# Antibody variants against a staphylococcal DUF2187 protein

The surface this antibody Fv covers on the DUF2187 domain-containing protein from Staphylococcus is built from strands, their connecting loops and a neighbouring helical stretch. It offers methionine, valine and aromatic side chains among polar groups. The structures and binding outcomes described here all come from computational prediction, and none has been measured.

Target sequence: MKIRDLNIDDYVIVYDIGKGENSEGMTVVGRVIDLIFNDENTNFAEINSMGNLYTITDNNYFDLWSNYIESKT

Starting design: VH: QVQLVQSGAEVKKPGSSVKVSCKASGYIFVVDYMHWVRQAPGQGLEWMGEINSPSGNTDYNQRFKGRVTITADESTSTAYMELSSLRSEDTAVYYCARYVFIGNKNSMIWGQGTLVTVSS VL: DIVMTQTPLSLSVTPGQPASISCRSSQSLLRGKNVILLHWYLQKPGQSPQLLIYEASKRASGVPDRFSGSGSGTDFTLKISRVEAEDVGVYYCMQALEKPHTFGQGTKLEIK

This is the structural model for those sequences.
Amino acid sequence: MKIRDLNIDDYVIVYDIGKGENSEGMTVVGRVIDLIFNDENTNFAEINSMGNLYTITDNNYFDLWSNYIESKT
Amino acid sequence: QVQLVQSGAEVKKPGSSVKVSCKASGYIFVVDYMHWVRQAPGQGLEWMGEINSPSGNTDYNQRFKGRVTITADESTSTAYMELSSLRSEDTAVYYCARYVFIGNKNSMIWGQGTLVTVSS
Amino acid sequence: DIVMTQTPLSLSVTPGQPASISCRSSQSLLRGKNVILLHWYLQKPGQSPQLLIYEASKRASGVPDRFSGSGSGTDFTLKISRVEAEDVGVYYCMQALEKPHTFGQGTKLEIK
């Protein structure tokens, strides 16, 4: 899944929020509230989860929430 | 079905400490923060603080002046809230709570509450 | 800290009639363009609180559509279009914009 595939108001599951040397990161489900598409540079999305805002890029591990739910059936 | 199960009621003396546990059981799709909220008898709700379990990041209500310590053990899916230097006004029901995402909507799961009574 | 003020503090309603609860914050709860960090909770007698409305107007999972929230800025309203016996309890608004998160004083709803 790529940032360019997202639309405003899509719900996404992101598996690696805050992942780093001292953290495995966390899983967040949020709604896409902004998208920045760049021709030559990183695309990113801003997602909202109960008022917490997270910025994700193509380097994050994420999928549409609908795809996640379908994979569990 | 996700549940938060808290440790049992406690009776404490002034000046002592209490540590309340909150264990998540069942399957959890979305975990953001574990929150702690208390309610004194006949009174409203008071937010105490929160922890992000994977990072260990915490935020506390300054009203408690460093008496609150919130921790988590990711291997047991358990969060803890410790309140030190107990006073009679700390008598309350203590809740843990966490936001979840179910059926394309947000919701919240609350523990059953832990009554802490502080008396001499 | 952001002060949350609820009115009324107590409300008696005939079954089947509407109810309305107001919540006012000491500062705007808007974050960014369109995220409003105001939530409503219901605590039924003898139970833990439950989330009713999040982000001012969104119903939490499992909440009946007779509950609705509105408002922006500093003034917010929870409405129950047709009160039922199961709606009895204490209603709280809460701001989640700044820490510490703060609750209103509560509004006790009773059946007349």
């Amino acid at each position: 899944m790529k940032i360019r595939d997202l639309n405003i108001d899509d719900y996404v599951i992101v598996y690696d929020i805050g992942k780093g040397e001292n953290s495995e990161g966390m899983t967040v489900v949020g709604r896409v509230i902004d998208l920045i598409f760049n021709d030559e540079n990183t695309n990113f999305a801003e997602i909202n989860s109960m008022g917490n805002l997270y910025t994700i890029t193509d380097n994050n591990y994420f999928d549409l929430w609908s795809n996640y739910i379908e994979s569990k059936t | 079905q996700v549940q938060l199960v808290q440790s049992g009621a406690e009776v404490k003396k002034p000046g002592s400490s209490v540590k309340v546990s909150c264990k998540a059981s069942g399957y959890i799709f979305v975990v953001d923060y574990m929150h702690w909220v208390r309610q004194a008898p006949g009174q409203g709700l008071e937010w105490m603080g929160e922890i992000n379990s994977p990072s260990g990041n915490t935020d506390y209500n300054q009203r408690f002046k460093g008496r609150v310590t919130i921790t988590a053990d990711e291997s047991t899916s358990t969060a803890y809230m410790e309140l030190s230097s107990l006073r009679s006004e700390d008598t309350a029901v203590y809740y843990c709570a966490r936001y979840v995402f179910i059926g394309n909507k947000n919701s919240m799961i609350w523990g059953q509450g832990t009554l802490v009574t502080v008396s001499s | 800290d952001i002060v949350m003020t609820q009115t009324p503090l107590s409300l008696s309603v005939t079954p089947g009639q509407p109810a309305s609860i107001s919540c006012r914050s000491s500062q705007s709860l808007l974050r960014g363009k369109n995220v409003i960090l105001l939530h409503w909770y219901l605590q039924k007698p003898g139970q833990s609180p439950q989330l009713l409305i999040y982000e001012a107007s969104k119903r939490a999972s499992g909440v009946p559509d007779r509950f609705s929230g509105s408002g922006s800025g500093t003034d917010f309203t929870l409405k129950i279009s047709r009160v039922e016996a199961e709606d009895v309890g204490v209603y709280y608004c809460m701001q989640a914009l700044e820490k510490p998160h703060t609750f209103g004083q509560g509004t006790k709803l009773e059946i007349k």

Numbering runs sequentially along each chain and follows no antibody scheme. Antibody residues are marked heavy or light.

In the starting design, which is the first lead, target Met50 is surrounded by heavy Tyr99 and Asn106 and light His39 and Tyr54. Heavy Phe101 lies against target Tyr11, Val29 and Trp65, while CDR-H1 reaches from target Tyr68 across to Asn52.

Variant 1. With histidine in place of heavy Phe29 and asparagine in place of heavy Tyr99, the design ranks worse than the start. In the current lead, heavy Phe29 in CDR-H1 rests against target Trp65 and Tyr68, and heavy Tyr99 in CDR-H3 meets target Met50. The variant cannot be placed reliably, so its contacts are unknown. Both substitutions put more polar groups at hydrophobic contacts, and either could be responsible.

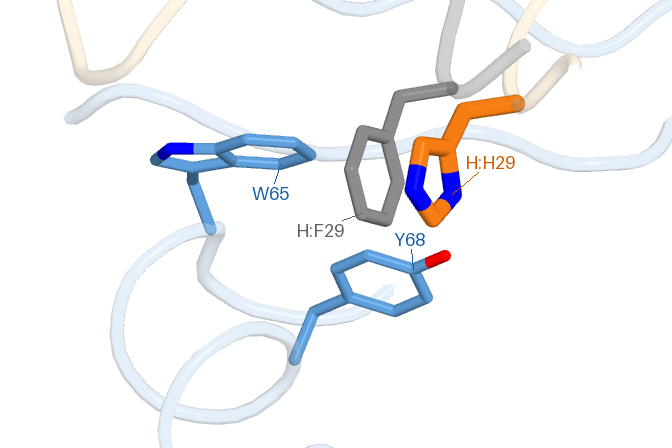
Histidine (orange) in place of heavy Phe29 (gray), overlaid on the earlier pose, with target Trp65 and Tyr68 in blue. Throughout, dashed lines are the polar contacts of just the one model drawn; the text counts only contacts that most of the models share.

Variant 2. Tyrosine in place of heavy Asp32 and tryptophan in place of light Glu55 give a lower predicted affinity. The aspartate, in CDR-H1, hydrogen bonds to target Asn52, and the glutamate, in CDR-L2, to target Asn48. No dependable binding mode emerges for the variant. Bulky rings may fit these polar sites poorly, though their separate effects cannot be told apart.

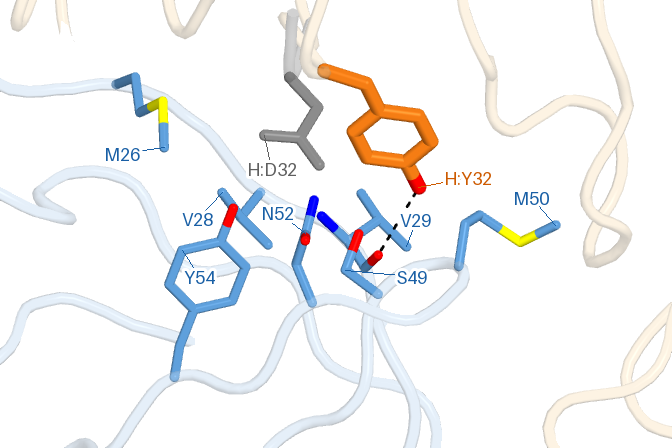
Tyrosine in place of heavy Asp32, with target residues including Met26, Met50 and Asn52.

Variant 3. Leucine in place of heavy Phe29, together with lysine in place of light Glu55, scores below the current lead. The variant's position on the target is uncertain. Leucine would offer less flat surface to target Trp65 and Tyr68, and the lysine side chain cannot accept a hydrogen bond from target Asn48 as glutamate can.

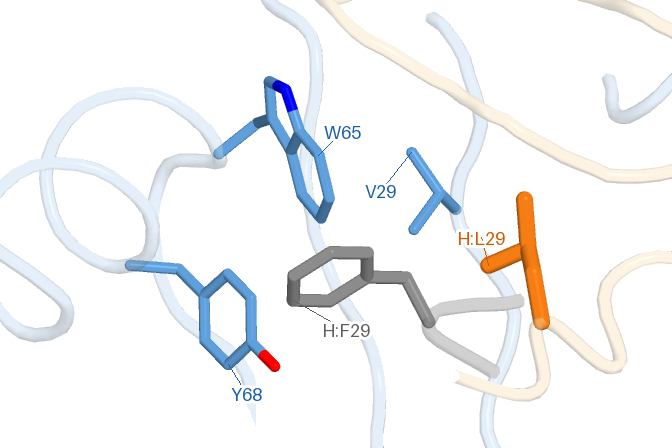
Leucine in place of heavy Phe29, overlaid on the earlier pose, with target Val29, Trp65 and Tyr68.

Variant 4. Phenylalanine in place of heavy Tyr99 ranks about the same, and the current lead stays. The ring still lies against target Met50, which suggests that the hydroxyl adds little. Elsewhere, the hydrogen bonds from heavy Tyr27 to target Tyr68 and from heavy Asp32 to target Asn52 disappear, as does the contact of heavy Pro54 with target Gly25, at no evident net cost.

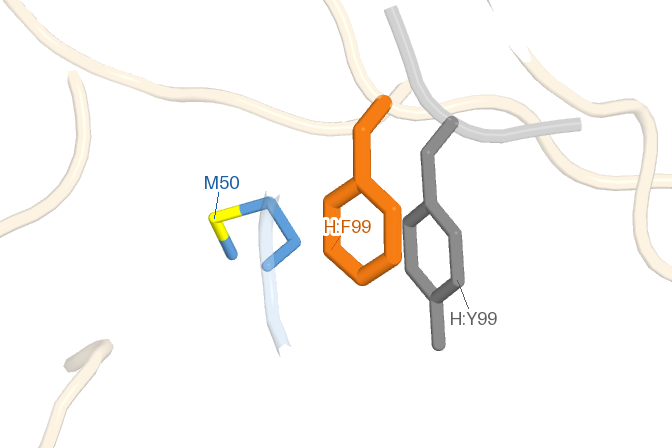
Phenylalanine in place of heavy Tyr99, with target Met50.

Variant 5. For glutamine in place of heavy Asn104 and arginine in place of light Tyr54, the predicted effect is negative. The asparagine, in CDR-H3, hydrogen bonds to target Trp65, and the framework tyrosine helps enclose target Met50. Without a trustworthy model of the new complex, one can only infer that the longer amide fits less well, or that a charge is unwelcome beside the methionine.

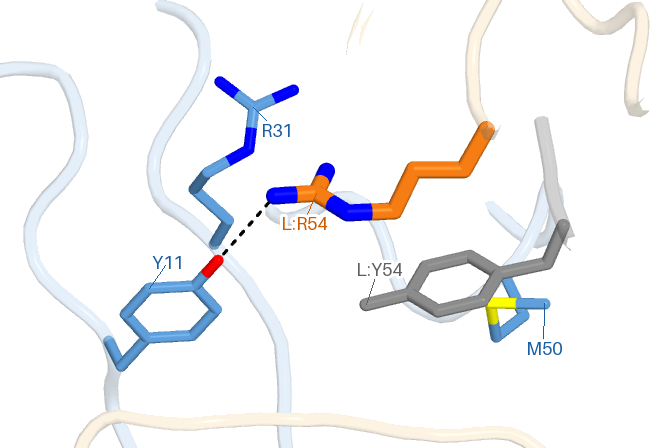
Arginine in place of light Tyr54, with target Tyr11, Arg31 and Met50.

Variant 6. A design with asparagine in place of heavy Val31 and methionine in place of heavy Tyr99 is expected to be a weaker binder. The valine, in CDR-H1, only grazes target Met26 and Thr27, whereas the tyrosine sets its ring against target Met50. Neither new side chain can be located with confidence, and this pair alone does not show which is costly.

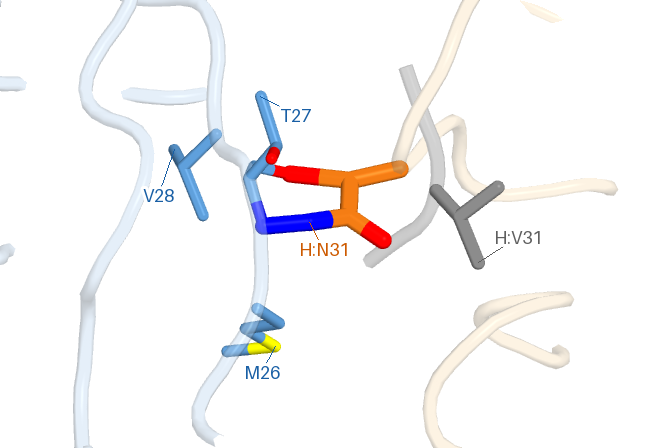
Asparagine in place of heavy Val31, with target Met26, Thr27 and Val28.

Variant 7. With phenylalanine in place of heavy Tyr27 and asparagine in place of heavy Val31, the design ranks better and becomes the current lead. Heavy Asn31 turns a marginal contact into a hydrogen bond with target Ser49. Heavy Phe27 gives up the bond to target Tyr68 and finds no lasting partner. Nearby, heavy Asp32 trades its bond to target Asn52 for contact with Met26, while heavy Phe29 and Pro54 lose touch with target Tyr68 and Gly25, respectively. The new hydrogen bond is a plausible source of the gain, although two residues have changed.

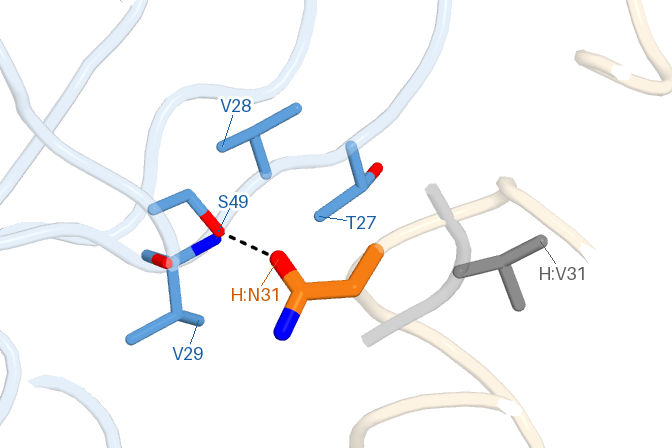
Asparagine in place of heavy Val31, with target Thr27, Val28, Val29 and Ser49.

Variant 8. Valine in place of heavy Asp32 and tryptophan in place of heavy Tyr33 make the predicted affinity far lower. In the current lead, these CDR-H1 neighbours lean on target Met26 and Asn52, respectively. The variant has no well-defined docking arrangement. A branched residue followed by a larger ring might distort the loop right beside heavy Asn31.

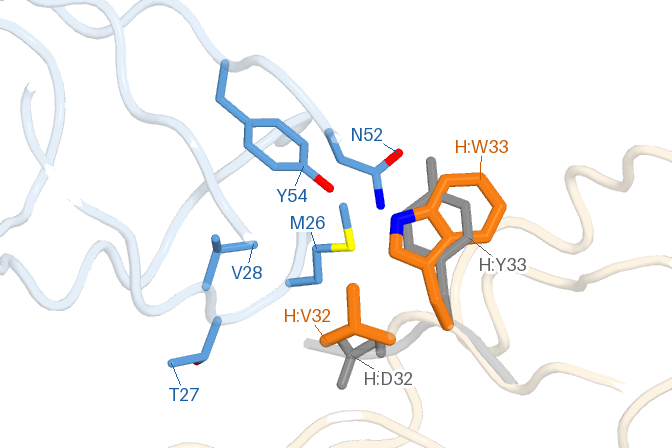
Valine in place of heavy Asp32 and tryptophan in place of heavy Tyr33, overlaid on the earlier pose, with target residues including Met26 and Asn52.

Variant 9. Isoleucine in place of heavy Tyr33, paired with leucine in place of heavy Asn104, scores below the current lead. Isoleucine only brushes target Asn52, where the ring makes fuller contact. Leucine settles against target Tyr11 but cannot form the side-chain hydrogen bond to Trp65, which bonds instead to the backbone of heavy Gly103. The new contacts apparently do not repay the losses.

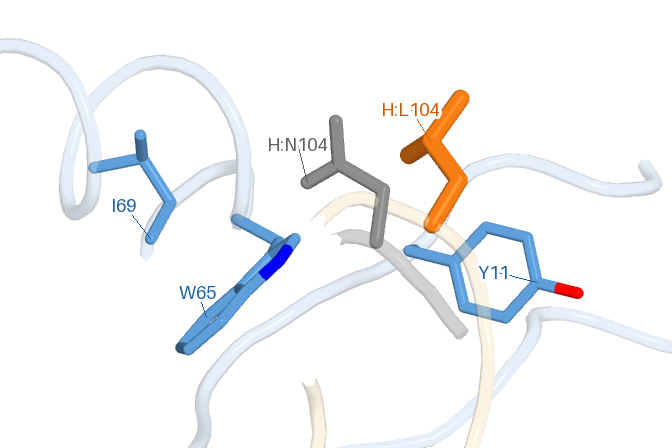
Leucine in place of heavy Asn104, with target Tyr11, Trp65 and Ile69.

Variant 10. With methionine in place of heavy Asn31 and tryptophan in place of light Val35, the design ranks far worse. Methionine lacks the amide that bonds to target Ser49, and tryptophan may be too large for the spot where the CDR-L1 valine meets target Ile33. Both explanations are tentative, since the variant's placement is unresolved.

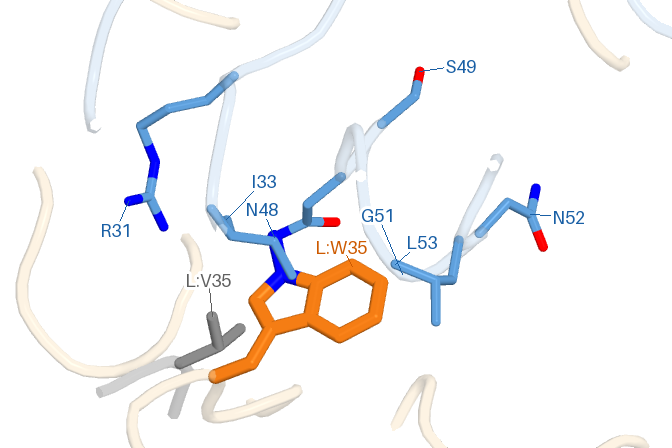
Tryptophan in place of light Val35, with target residues including Arg31, Ile33, Asn48 and Leu53.

Variant 11. Tyrosine in place of heavy Phe27 has a positive predicted effect and is carried forward. Neither residue holds a steady contact with the target here, so the contacts do not explain the gain. The current lead now differs from the start only by heavy Asn31, which singles out that substitution as favourable in its own right.

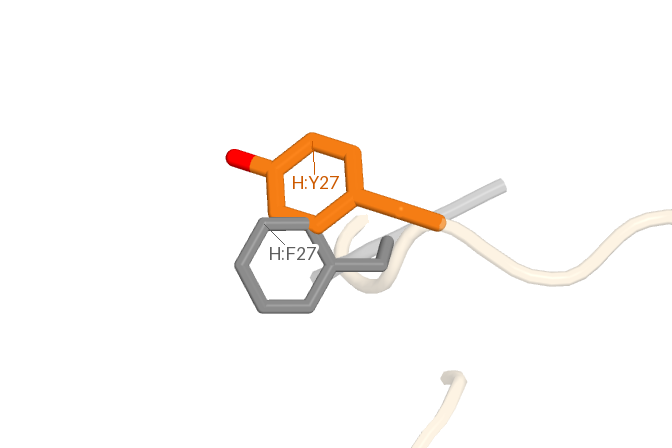
Tyrosine in place of heavy Phe27, with no target residue near enough to be drawn.

Variant 12. Threonine in place of heavy Asn104 is expected to give a weaker binder. The side-chain hydrogen bond to target Trp65 is lost, and threonine makes no persistent contact of its own. As in variant 9, the backbone of heavy Gly103 picks up the tryptophan. Because this substitution stands alone, it suggests more directly that the backbone bond is an incomplete replacement for the asparagine.

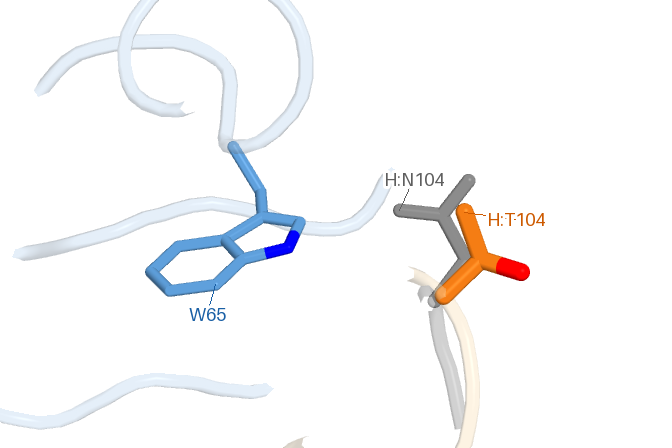
Threonine in place of heavy Asn104, with target Trp65.

Variant 13. Lysine in place of light Arg31, combined with tyrosine in place of light Lys58, scores above the current lead, and both are kept. In CDR-L1, the lysine does what the arginine does, bonding to the backbone of target Gly51 and lying along Leu53. In CDR-L2, the tyrosine makes only glancing contact with target Arg31, but it removes a positive charge from beside that residue. Relief of repulsion is a reasonable explanation, though neither substitution is tested alone. Heavy Ile28 also gains contact with target Tyr68, and heavy Val30 with target Ser49.

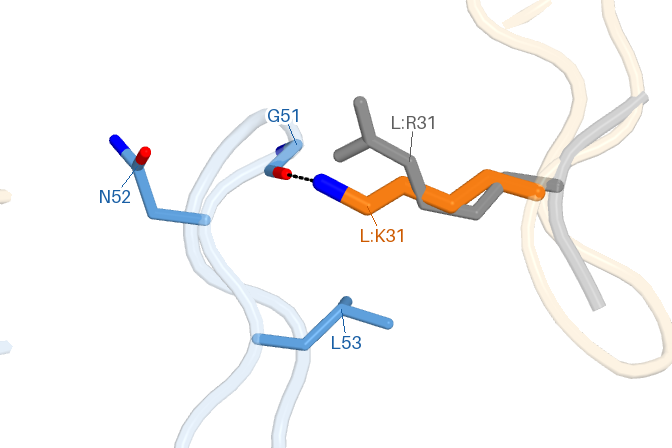
Lysine in place of light Arg31, with target Gly51, Asn52 and Leu53.

Variant 14. With methionine in place of heavy Tyr99, predicted affinity is far lower. The new side chain still touches target Met50, now joined by heavy Phe101, and heavy Asn104 gains packing and a backbone hydrogen bond with target Tyr11. CDR-H1 loosens, however: heavy Ile28 leaves target Tyr68, and the backbone of heavy Val30 loses its hydrogen bonds to target Val29 and Ser49. Since phenylalanine is tolerated at heavy position 99, a rigid aromatic ring probably supports the wider interface in a way that a flexible chain cannot.

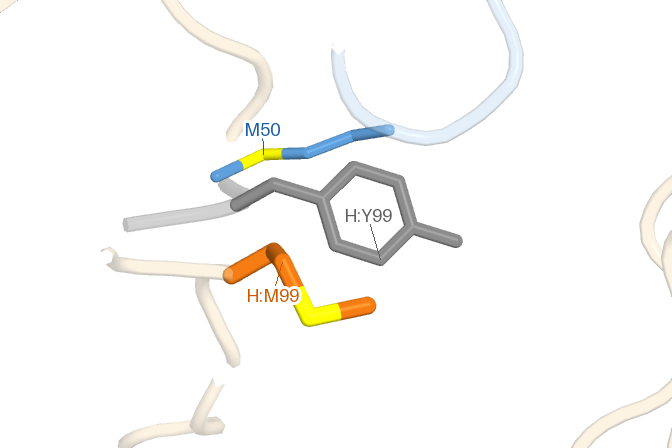
Methionine in place of heavy Tyr99, with target Met50.

Variant 15. Isoleucine in place of heavy Asp32 and glycine in place of heavy Asn106 have a strongly negative predicted effect. Isoleucine loses the aspartate's contact with target Met26, and glycine gives up target Met50 for a faint touch on Tyr11. The antibody shifts on the target, heavy Phe101 reaches target Met50, and the same CDR-H1 contacts are lost as in variant 14. Branching at heavy position 32, also present in variant 8, may be to blame, but so may the missing side chain in CDR-H3.

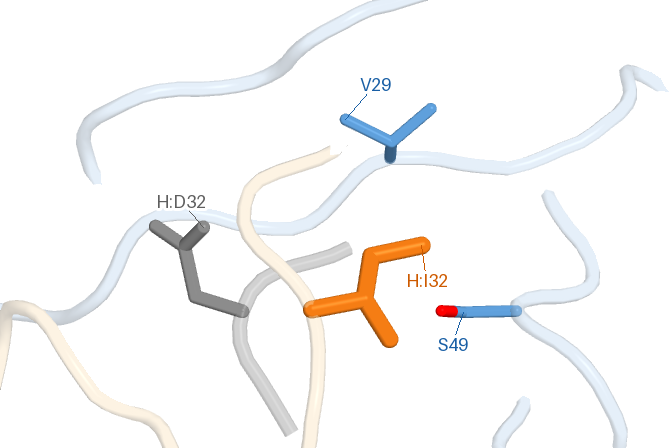
Isoleucine in place of heavy Asp32, with the earlier antibody overlaid on the new pose beside target Val29 and Ser49.

Variant 16. A design with leucine in place of heavy Ile28 and proline in place of heavy Asp32 is expected to be a stronger binder and becomes the current lead. Both positions keep their partners, target Tyr68 and Met26, respectively. Heavy Pro54 also meets target Met26, while heavy Val30 gains packing against target Val29 and gives up its contacts with Ser49 and Met50, including the backbone bond to the serine. Proline may steady the loop and suit the methionine better than a carboxylate does, but the leucine could equally contribute.

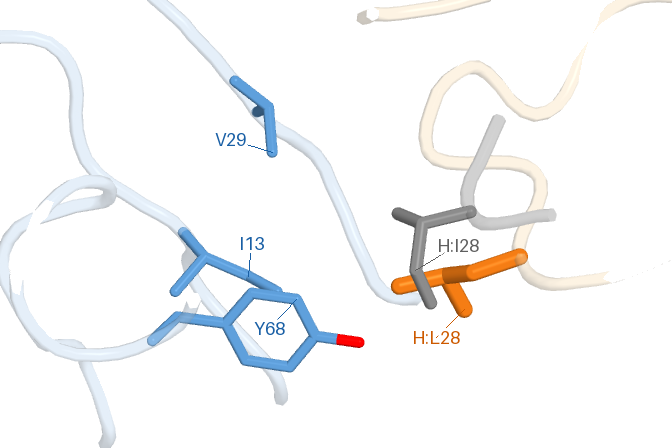
Leucine in place of heavy Ile28, with target Ile13, Val29 and Tyr68.

Variant 16 is the best design overall and ranks far better than the start, with a confidently predicted interface. It differs from the start by heavy Leu28, Asn31 and Pro32 and light Lys31 and Tyr58.

Final design: VH: QVQLVQSGAEVKKPGSSVKVSCKASGYLFVNPYMHWVRQAPGQGLEWMGEINSPSGNTDYNQRFKGRVTITADESTSTAYMELSSLRSEDTAVYYCARYVFIGNKNSMIWGQGTLVTVSS VL: DIVMTQTPLSLSVTPGQPASISCRSSQSLLKGKNVILLHWYLQKPGQSPQLLIYEASYRASGVPDRFSGSGSGTDFTLKISRVEAEDVGVYYCMQALEKPHTFGQGTKLEIK

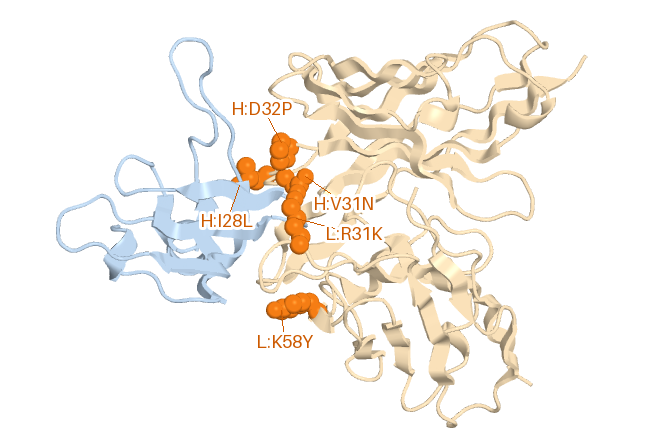
The whole final complex, with the target in pale blue, the antibody in pale orange and the side chains that differ from the start as orange spheres.

The predictions favour a binder that encloses target Met50, with an aromatic ring at heavy position 99 alongside heavy Asn106 and light His39 and Tyr54. Next to this, heavy Phe101 covers target Tyr11, Val29 and Trp65, and asparagine is the preferred residue at heavy position 104 for bonding to that tryptophan.

In CDR-H1, they favour a small amide at heavy position 31 to bond with target Ser49. The best design also pairs the backbones of heavy Val30 and target Val29, keeps the ring of heavy Tyr33 against target Asn52, and presents nonpolar heavy Leu28 and Pro32 to target Tyr68 and Met26. Tyrosine is preferred to phenylalanine at heavy position 27, for reasons the contacts leave open.

On the light chain, the favoured arrangement has a long basic residue at position 31 reaching the backbone of target Gly51, and an uncharged residue at position 58. Light Glu55 bonds to target Asn48 and, in the final model, forms a salt bridge with target Arg31.

The clearest things to avoid are methionine at heavy position 99 and threonine at heavy position 104. On the weaker evidence of paired substitutions, the predictions also discourage branched or aromatic residues at heavy position 32, tryptophan at light positions 35 and 55, and positive charge near target Arg31.